Researcher: The target is a protein from Methanomicrobiales containing a HicB-like antitoxin domain, and the binder is an antibody Fv, numbered sequentially along each chain.

Target sequence: MRYTVMIREDEEGGFLASCPDLPGCHSEGDTLEDAISNIKEAILCYLESLKKDNLPIPMPALFETIDIASV

Starting design: VH: EVQLVESGGGVVQPGGSLRLSCAASGFTFSIYGMHWVRQAPGKGLEWVSVIFAVGGNTYYADSVKGRFSISRDDSKNSLYLQMNSLRTEDTALYYCAKLDYLKAPDTGDYYWALDVWGQGTTVTVSS VL: QSVLTQPPSASGTPGQRVTISCSGSSSNIGSRPVNWYQQLPGTAPKLLIYSNNNRPSGVPDRFSGSKSGTSASLAISGLQSEDEADYYCAARHRGKPWVFGGGTKLTVL

In silico complex, binder last:
């Protein structure tokens, strides 16, 4: 199962990560590599929490990049 | 029941070495980051080290970098702290603590916390 | 030298409300959530508050937390003799290690 993550630079340095398919799932890291590892750990813990609470596992959405002409 | 039990503490001279262990039970050890936190006699809490579950990334407090090494063995549900070149200022009660990812009901966001701690193992570094 | 500053002590009488402050900076409390830990004498720390104001299961609702700017506060209402303990604030910094405040010794008079 594959989840898409969003990663942005933090305004005070480092990286912020979130998983759109898992509401409230976010993490961070000092480097891009750390942020990726940390959000993966967050996803695993999030999914285990859902299982313990007998809640459904959200299916990953399809994500697309849409080219928008300049205005 | 989630349990963490530390062992391996003792009395050692400066420059010596010790290896601490933390035996974990009652949870899926392999997916949680694990921490060491110490408390010198009569003092506050001082974070020492972390090993994350994914990728096995490690971080250390500046006071222990290059001297301490954190590791884990997921097949044994065990966390370790190898402590080399020990100094008198390393004298403390050493706790292992489990990182968890907890839902905040008011926002729906999840947040990291050290939610379960062991009772600690005592390290004394003296001549 | 703790990066998070707490008063070294606080006191109150049973039934009163006591607050414990925690001051930090924009790189910790100002941008990251604050946790609180209770350490009863001779015991391991226990998670008391996470994410500024959330209580884990089993923590009474007389414990509450707040955060404003670079400062956080723990409030204990209806103070009881068993609340006599050391209290620590903690915050993460960009996925880095936990930073603990210096601790506040609460005495119940």
């Amino acid at each position: 199962m594959r989840y898409t993550v969003m990663i942005r630079e933090d305004e005070e340095g480092g990286f912020l990560a979130s998983c759109p398919d898992l509401p409230g799932c976010h993490s961070e890291g000092d480097t891009l590599e750390d942020a990726i590892s940390n959000i993966k750990e967050a996803i695993l813990c999030y999914l285990e929490s859902l299982k313990k609470d007998n809640l459904p596992i959200p299916m990953p959405a399809l994500f697309e990049t849409i080219d928008i002409a300049s205005v | 029941e989630v349990q963490l039990v530390e062992s391996g503490g003792g009395v050692v001279q400066p420059g010596g070495s010790l290896r601490l262990s933390c035996a974990a039970s009652g949870f899926t050890f392999s997916i949680y980051g694990m921490h060491w936190v110490r408390q010198a006699p009569g003092k506050g809490l001082e974070w020492v080290s972390v090993i994350f579950a994914v990728g096995g990334n490690t971080y250390y407090a500046d006071s222990v970098k290059g001297r301490f090494s954190i590791s884990r063995d997921d097949s044994k549900n065990s966390l370790y702290l190898q402590m080399n070149s020990l100094r008198t200022e390393d004298t403390a009660l050493y706790y292992c603590a489990k990182l968890d990812y907890l839902k905040a009901p008011d926002t729906g966001d999840y947040y990291w916390a050290l939610d379960v701690w062991g009772q600690g193992t005592t390290v004394t570094v003296s001549s | 030298q703790s990066v998070l500053t707490q008063p070294p002590s606080a006191s109150g009488t049973p039934g009163q409300r006591v607050t414990i402050s925690c001051s930090g900076s924009s790189s910790n409390i100002g941008s990251r959530p604050v946790n609180w830990y209770q350490q009863l004498p001779g015991t391991a720390p226990k998670l008391l508050i996470y994410s500024n104001n959330n209580r884990p299961s089993g923590v009474p609702d007389r414990f509450s937390g707040s955060k404003s700017g670079t400062s956080a506060s723990l409030a204990i209402s209806g103070l009881q003799s068993e609340d006599e303990a050391d209290y620590y604030c903690a915050a993460r910094h960009r996925g880095k290690p936990w930073v603990f405040g210096g601790g506040t010794k609460l005495t119940v008079l």

Where does the antibody sit?

Modeller: It covers a target helix running from about E33 to K52, plus neighbouring strands and loops. Acidic side chains are plentiful there, alongside a nonpolar patch formed by target A42, L44, C45 and Y46. Every structure and outcome here comes from a prediction, and none has been measured.

Researcher: The first trial is VH I31→K. The isoleucine rests against target L44 and E48. Is the variant predicted to hold on as well as before?

Modeller: No, far less well, so the starting design remains the baseline. No reliable placement emerges for the variant. Lysine might seem suited to target E48, but losing the nonpolar contact with L44 probably matters more.

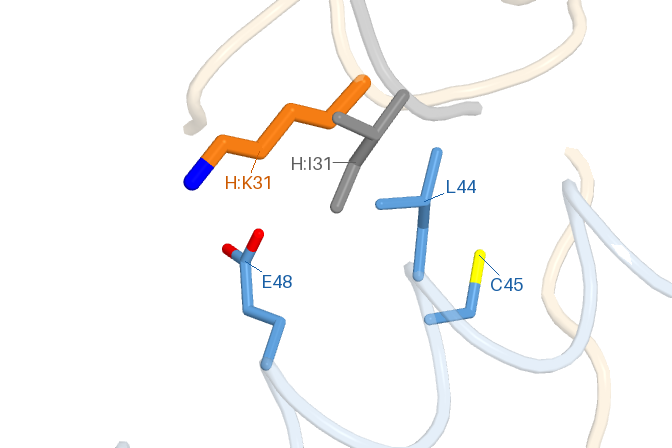
VH I31→K overlaid on the baseline pose, with the old side chain gray, the new one orange, and target L44, C45 and E48 blue. In every panel, a dashed line is a polar contact in that particular model; the discussion ignores those that don't recur across predictions.

Researcher: Next come VH Y59→F and VL R94→N together. The tyrosine hydrogen-bonds to target D34. The arginine forms salt bridges with target D10 and E12 and also contacts G13 and E28. Is this predicted to be the better binder?

Modeller: No, it is predicted to be far worse, and its pose is uncertain. Phenylalanine lacks the hydroxyl, and asparagine lacks arginine's charge and reach. Either loss could be responsible, or both.

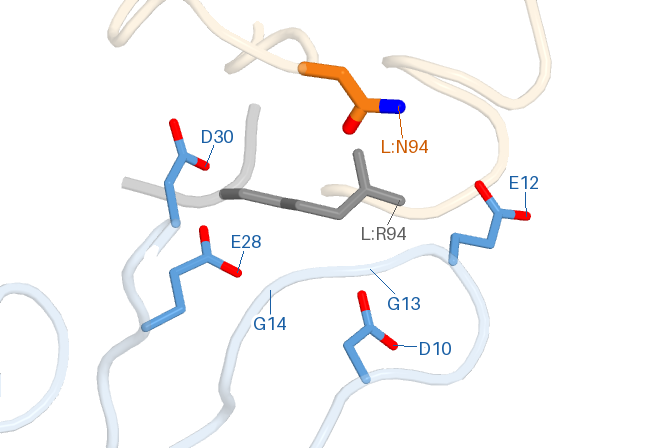
VL R94→N overlaid on the baseline pose, near target D10, E12, E28 and D30.

Researcher: VH W112 hydrogen-bonds to target S27 and lies against E41, A42 and C45. Does VH W112→I impair predicted binding?

Modeller: Yes, binding is impaired in the model. Isoleucine keeps no consistent contact with the target. Elsewhere, VH D100 gains a salt bridge to target K52, while VH T28 and VH A53 lose hydrogen bonds. The large indole probably spans strand and helix in a way isoleucine cannot.

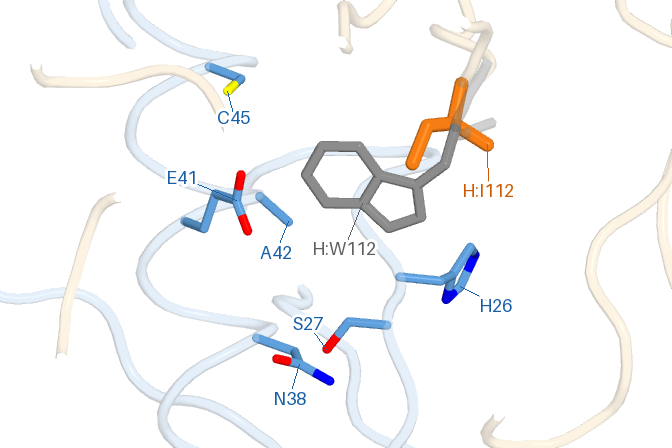
VH W112→I with target S27, E41, A42 and C45.

Researcher: VH Y110 leans on target G24 and Y46, and its backbone hydrogen-bonds to G24 and H26. Would you call the prediction for VH Y110→A better, worse or a tie?

Modeller: Worse, with no dependable pose. Alanine can in principle make the same backbone bonds, which suggests that the ring itself helps seat this loop.

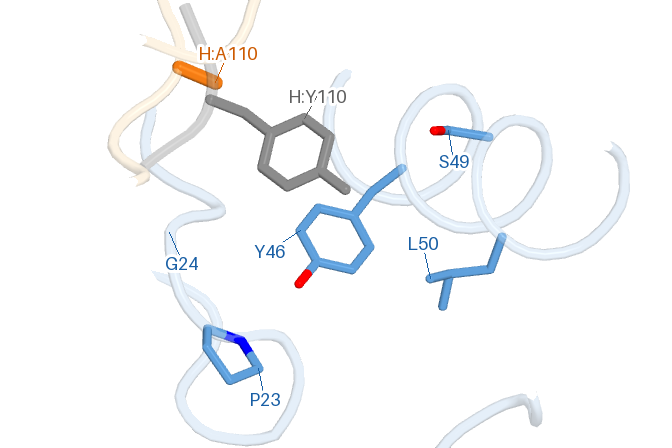
VH Y110→A with target P23, G24 and Y46.

Researcher: VH V54 sits against target S37, K40 and E41. Does VH V54→T weaken the modelled interaction?

Modeller: No, it is essentially unaffected, and the baseline stays. Threonine retains the contact with target K40, although VH A53 loses its backbone bond to target E41. A similarly sized, branched side chain seems sufficient.

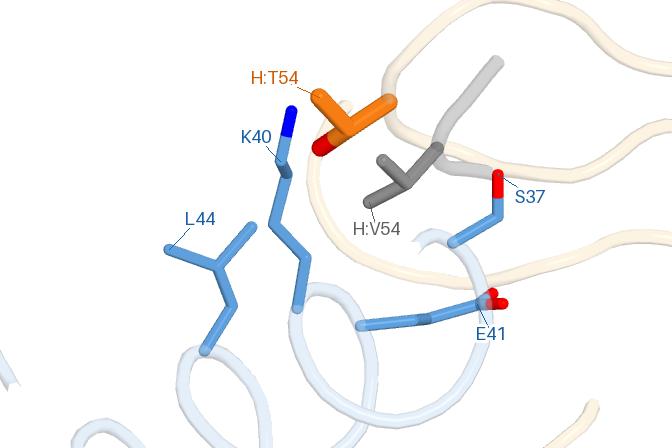
VH V54→T with target S37, K40, E41 and L44.

Researcher: VH I31→N replaces the isoleucine beside target L44 and E48. Is this variant expected to keep the baseline's grip?

Modeller: No, its predicted hold is far poorer, and it cannot be placed with confidence. Both a charged and a neutral polar replacement fare badly, pointing to a need for nonpolar packing here.

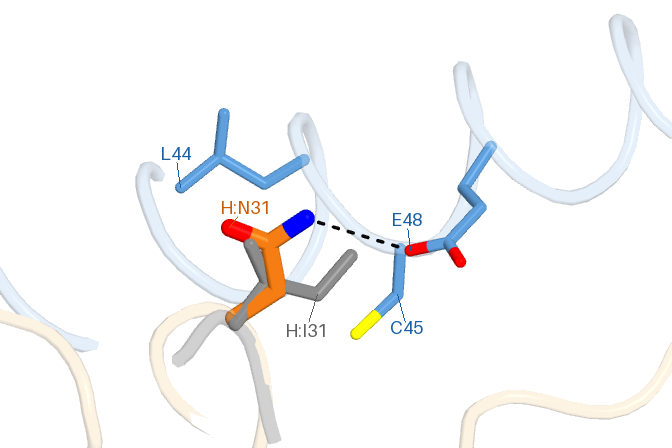
VH I31→N with target L44, C45 and E48.

Researcher: What about VH V54→W, at the valine touching target S37, K40 and E41? Is it predicted to bind better?

Modeller: No, worse. Tryptophan touches target K40 and L44 but gives up S37 and E41. VH N57 loses its hydrogen bond to target D34, while VL R92 gains a salt bridge to target E28. Since threonine is tolerated, bulk is the likely problem.

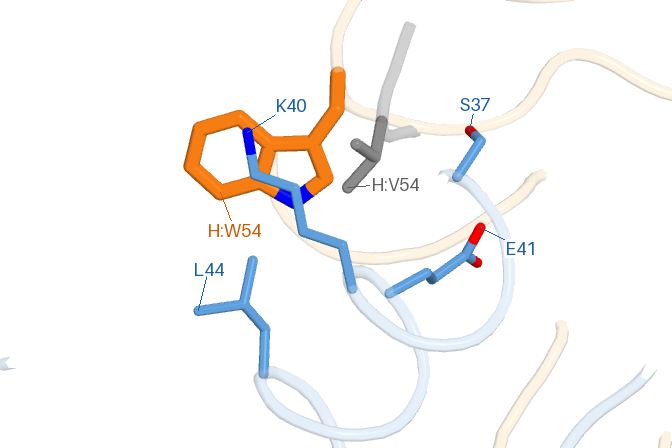
VH V54→W with target S37, K40, E41 and L44.

Researcher: VH Y110→K replaces the ring lying on target G24 and Y46. Is binding expected to suffer?

Modeller: Yes, predicted binding is severely impaired, and no trustworthy pose results. Together with the alanine trial, this suggests that neither a methyl group nor a long charged chain can stand in for the aromatic surface.

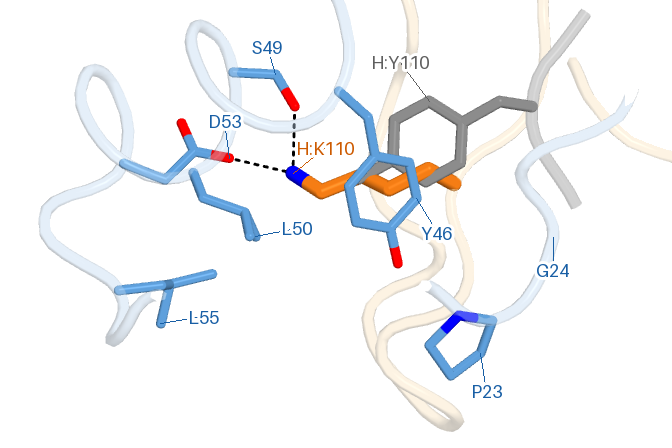
VH Y110→K with target G24, Y46, L50 and D53.

Researcher: VH F52 presses against target E41. How does the prediction class VH F52→N: better, worse or tied?

Modeller: Better by a large margin, and it becomes the baseline. Asparagine only grazes target N38 and E41. VL R94 gains contact with target D30, while VH N57 loses its bond to target D34 and VH D109 its packing against target H26. These contacts do not explain the gain, though a small polar group may suit the neighbouring carboxylate better than a phenyl ring.

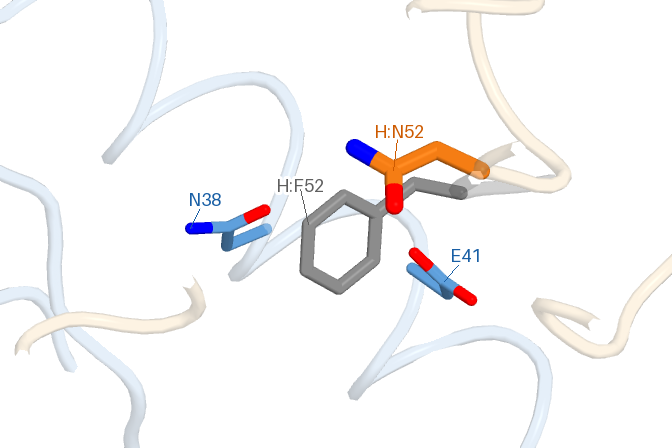
VH F52→N with target N38 and E41.

Researcher: On that baseline, the backbone of VH G33 hydrogen-bonds to target E41. Is VH G33→P predicted to weaken the interaction?

Modeller: Yes, the modelled interaction weakens. Proline merely brushes target E41, and VH A53 stops packing against that glutamate, although VH V54 gains a backbone bond to it. Proline has no backbone NH to donate and no polar side chain to compensate, which probably accounts for the loss.

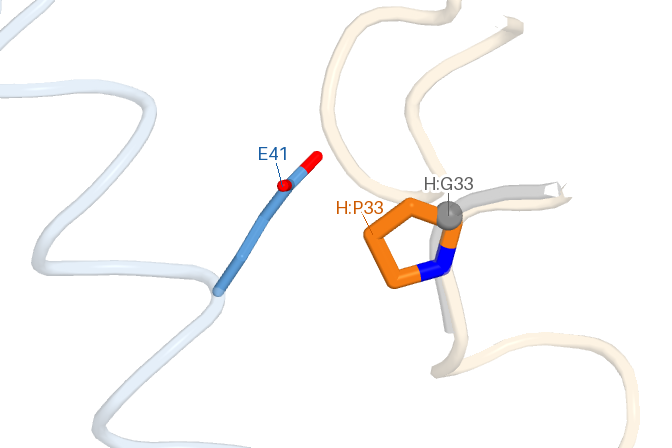
VH G33→P with target E41.

Researcher: VH N57 now only skims target D34 and S37. Does VH N57→R impair computed binding?

Modeller: No, predicted binding stays about the same, and the replacement is not kept. Arginine forms salt bridges with target E33 and D34, and VH D109 regains target H26. The contacts alone do not explain the tie; perhaps the cost of desolvating and ordering arginine cancels the attraction.

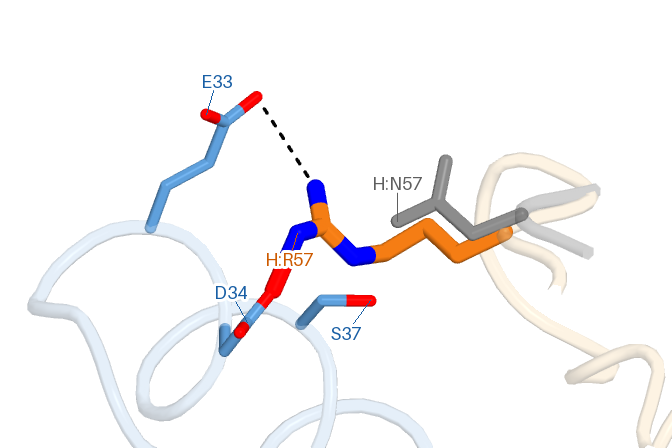
VH N57→R with target E33, D34 and S37.

Researcher: The next trial pairs VH Y32→R with VL R92→N. The tyrosine touches target C45, while VL R92 has no lasting target contact. Is the predicted verdict better, worse or a tie?

Modeller: Better, and both replacements join the baseline. VH R32 keeps the contact with target C45 and adds a salt bridge to E48, despite the like charge of target K52 nearby. VL N92 makes no stable contact, and VL R32 stops packing against target E28. The new bridge is a plausible cause, but neither replacement is tested alone.

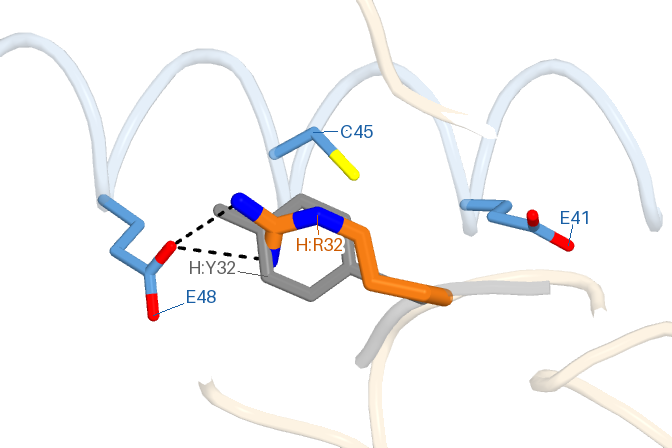
VH Y32→R with target E41, C45 and E48.

Researcher: Now take VH G33→V with VL S26→Y. The glycine's backbone bonds to target E41, and the serine has no regular partner on the target. Does the variant hold on as well in the model?

Modeller: No, it is predicted to hold less well. Valine rests on target E41 and tyrosine on target E12. VH N52 trades a hydrogen bond with target N38 for packing against E41, and VH V54 gains a backbone bond to that glutamate. Crowding a carboxylate with a nonpolar group may be costly, but the tyrosine could also contribute.

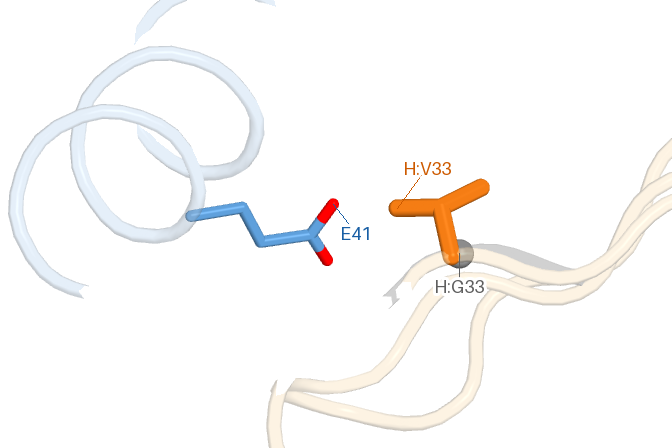
VH G33→V with target E41.

Researcher: VH G33→K replaces the same glycine, with its backbone bond to target E41. Is the interaction expected to weaken?

Modeller: No, it is predicted to tighten, and this becomes the baseline. Lysine forms a salt bridge with target E41 and takes over from VH N52 in hydrogen-bonding to target N38. VH V54 gains a backbone bond to target E41, and VL K96 pairs with target D34 as VH Y59 loses its packing there. Unlike proline or valine, lysine offers a complementary charge, which likely repays the lost backbone bond.

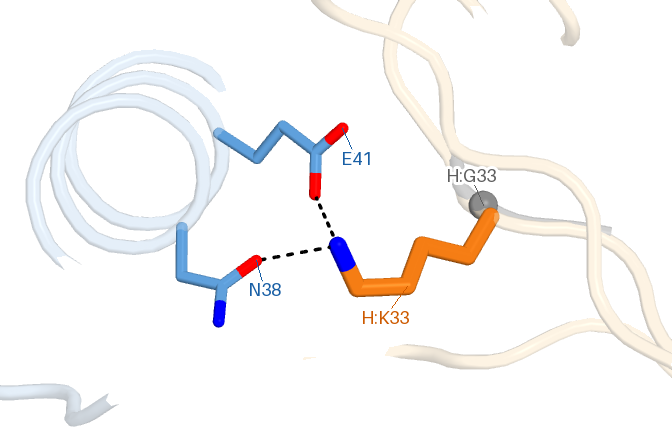
VH G33→K with target N38 and E41.

Researcher: VH A53 touches target E41 and hydrogen-bonds to it through the backbone. Is VH A53→P expected to hold on as well?

Modeller: Yes, about as well in the prediction, so the baseline stands. Proline still touches target E41, but the backbone bonds from this position and VH V54 disappear. Some packing against target K40 and E48 also goes, while VH W112 gains target C45. VH K33 may satisfy the glutamate well enough to make those bonds dispensable.

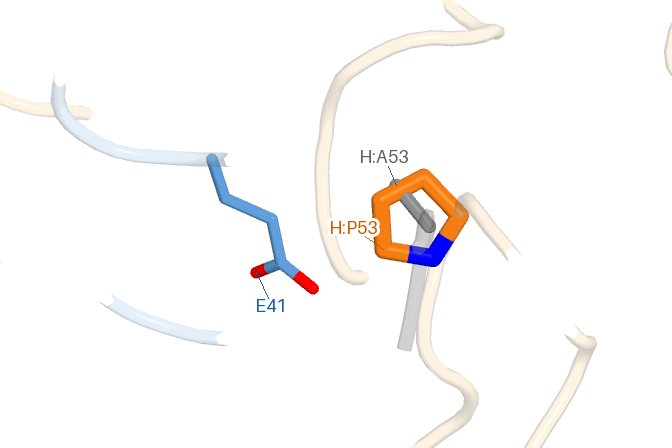
VH A53→P with target E41.

Researcher: Which design comes out best overall?

Modeller: The one carrying VH Y32→R, VH G33→K, VH F52→N and VL R92→N. It is predicted to bind far better than the starting design, with a confidently modelled interface.

Final design: VH: EVQLVESGGGVVQPGGSLRLSCAASGFTFSIRKMHWVRQAPGKGLEWVSVINAVGGNTYYADSVKGRFSISRDDSKNSLYLQMNSLRTEDTALYYCAKLDYLKAPDTGDYYWALDVWGQGTTVTVSS VL: QSVLTQPPSASGTPGQRVTISCSGSSSNIGSRPVNWYQQLPGTAPKLLIYSNNNRPSGVPDRFSGSKSGTSASLAISGLQSEDEADYYCAANHRGKPWVFGGGTKLTVL

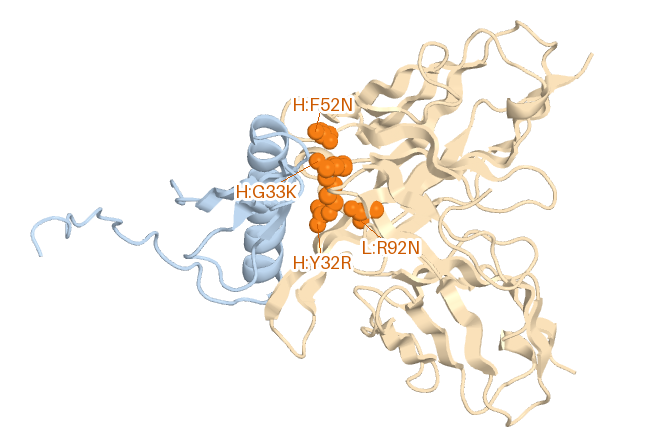
The whole final complex, with the target pale blue, the binder pale orange and the side chains that differ from the start as orange spheres.

Researcher: What does this target want from a binder?

Modeller: The predictions favor nonpolar and aromatic packing combined with well-placed positive charge. VH I31 covers target L44, while VH Y110, VH W112 and the untested VH Y101 lie between the helix and the stretch from target G24 to S27. Around target E41, they favor lysine at VH 33, a small polar residue at VH 52 and a compact one at VH 54. Arginine also looks useful at VH 32, facing target E48, and at VL 94, facing the acidic cluster around target D10 and E12, though that evidence comes from paired replacements.

They argue against polar residues at VH 31, removing the rings at VH 110 or VH 112, bulk at VH 54, and proline or possibly valine at VH 33. Extra salt bridges, as at VH 57, do not guarantee better predicted binding.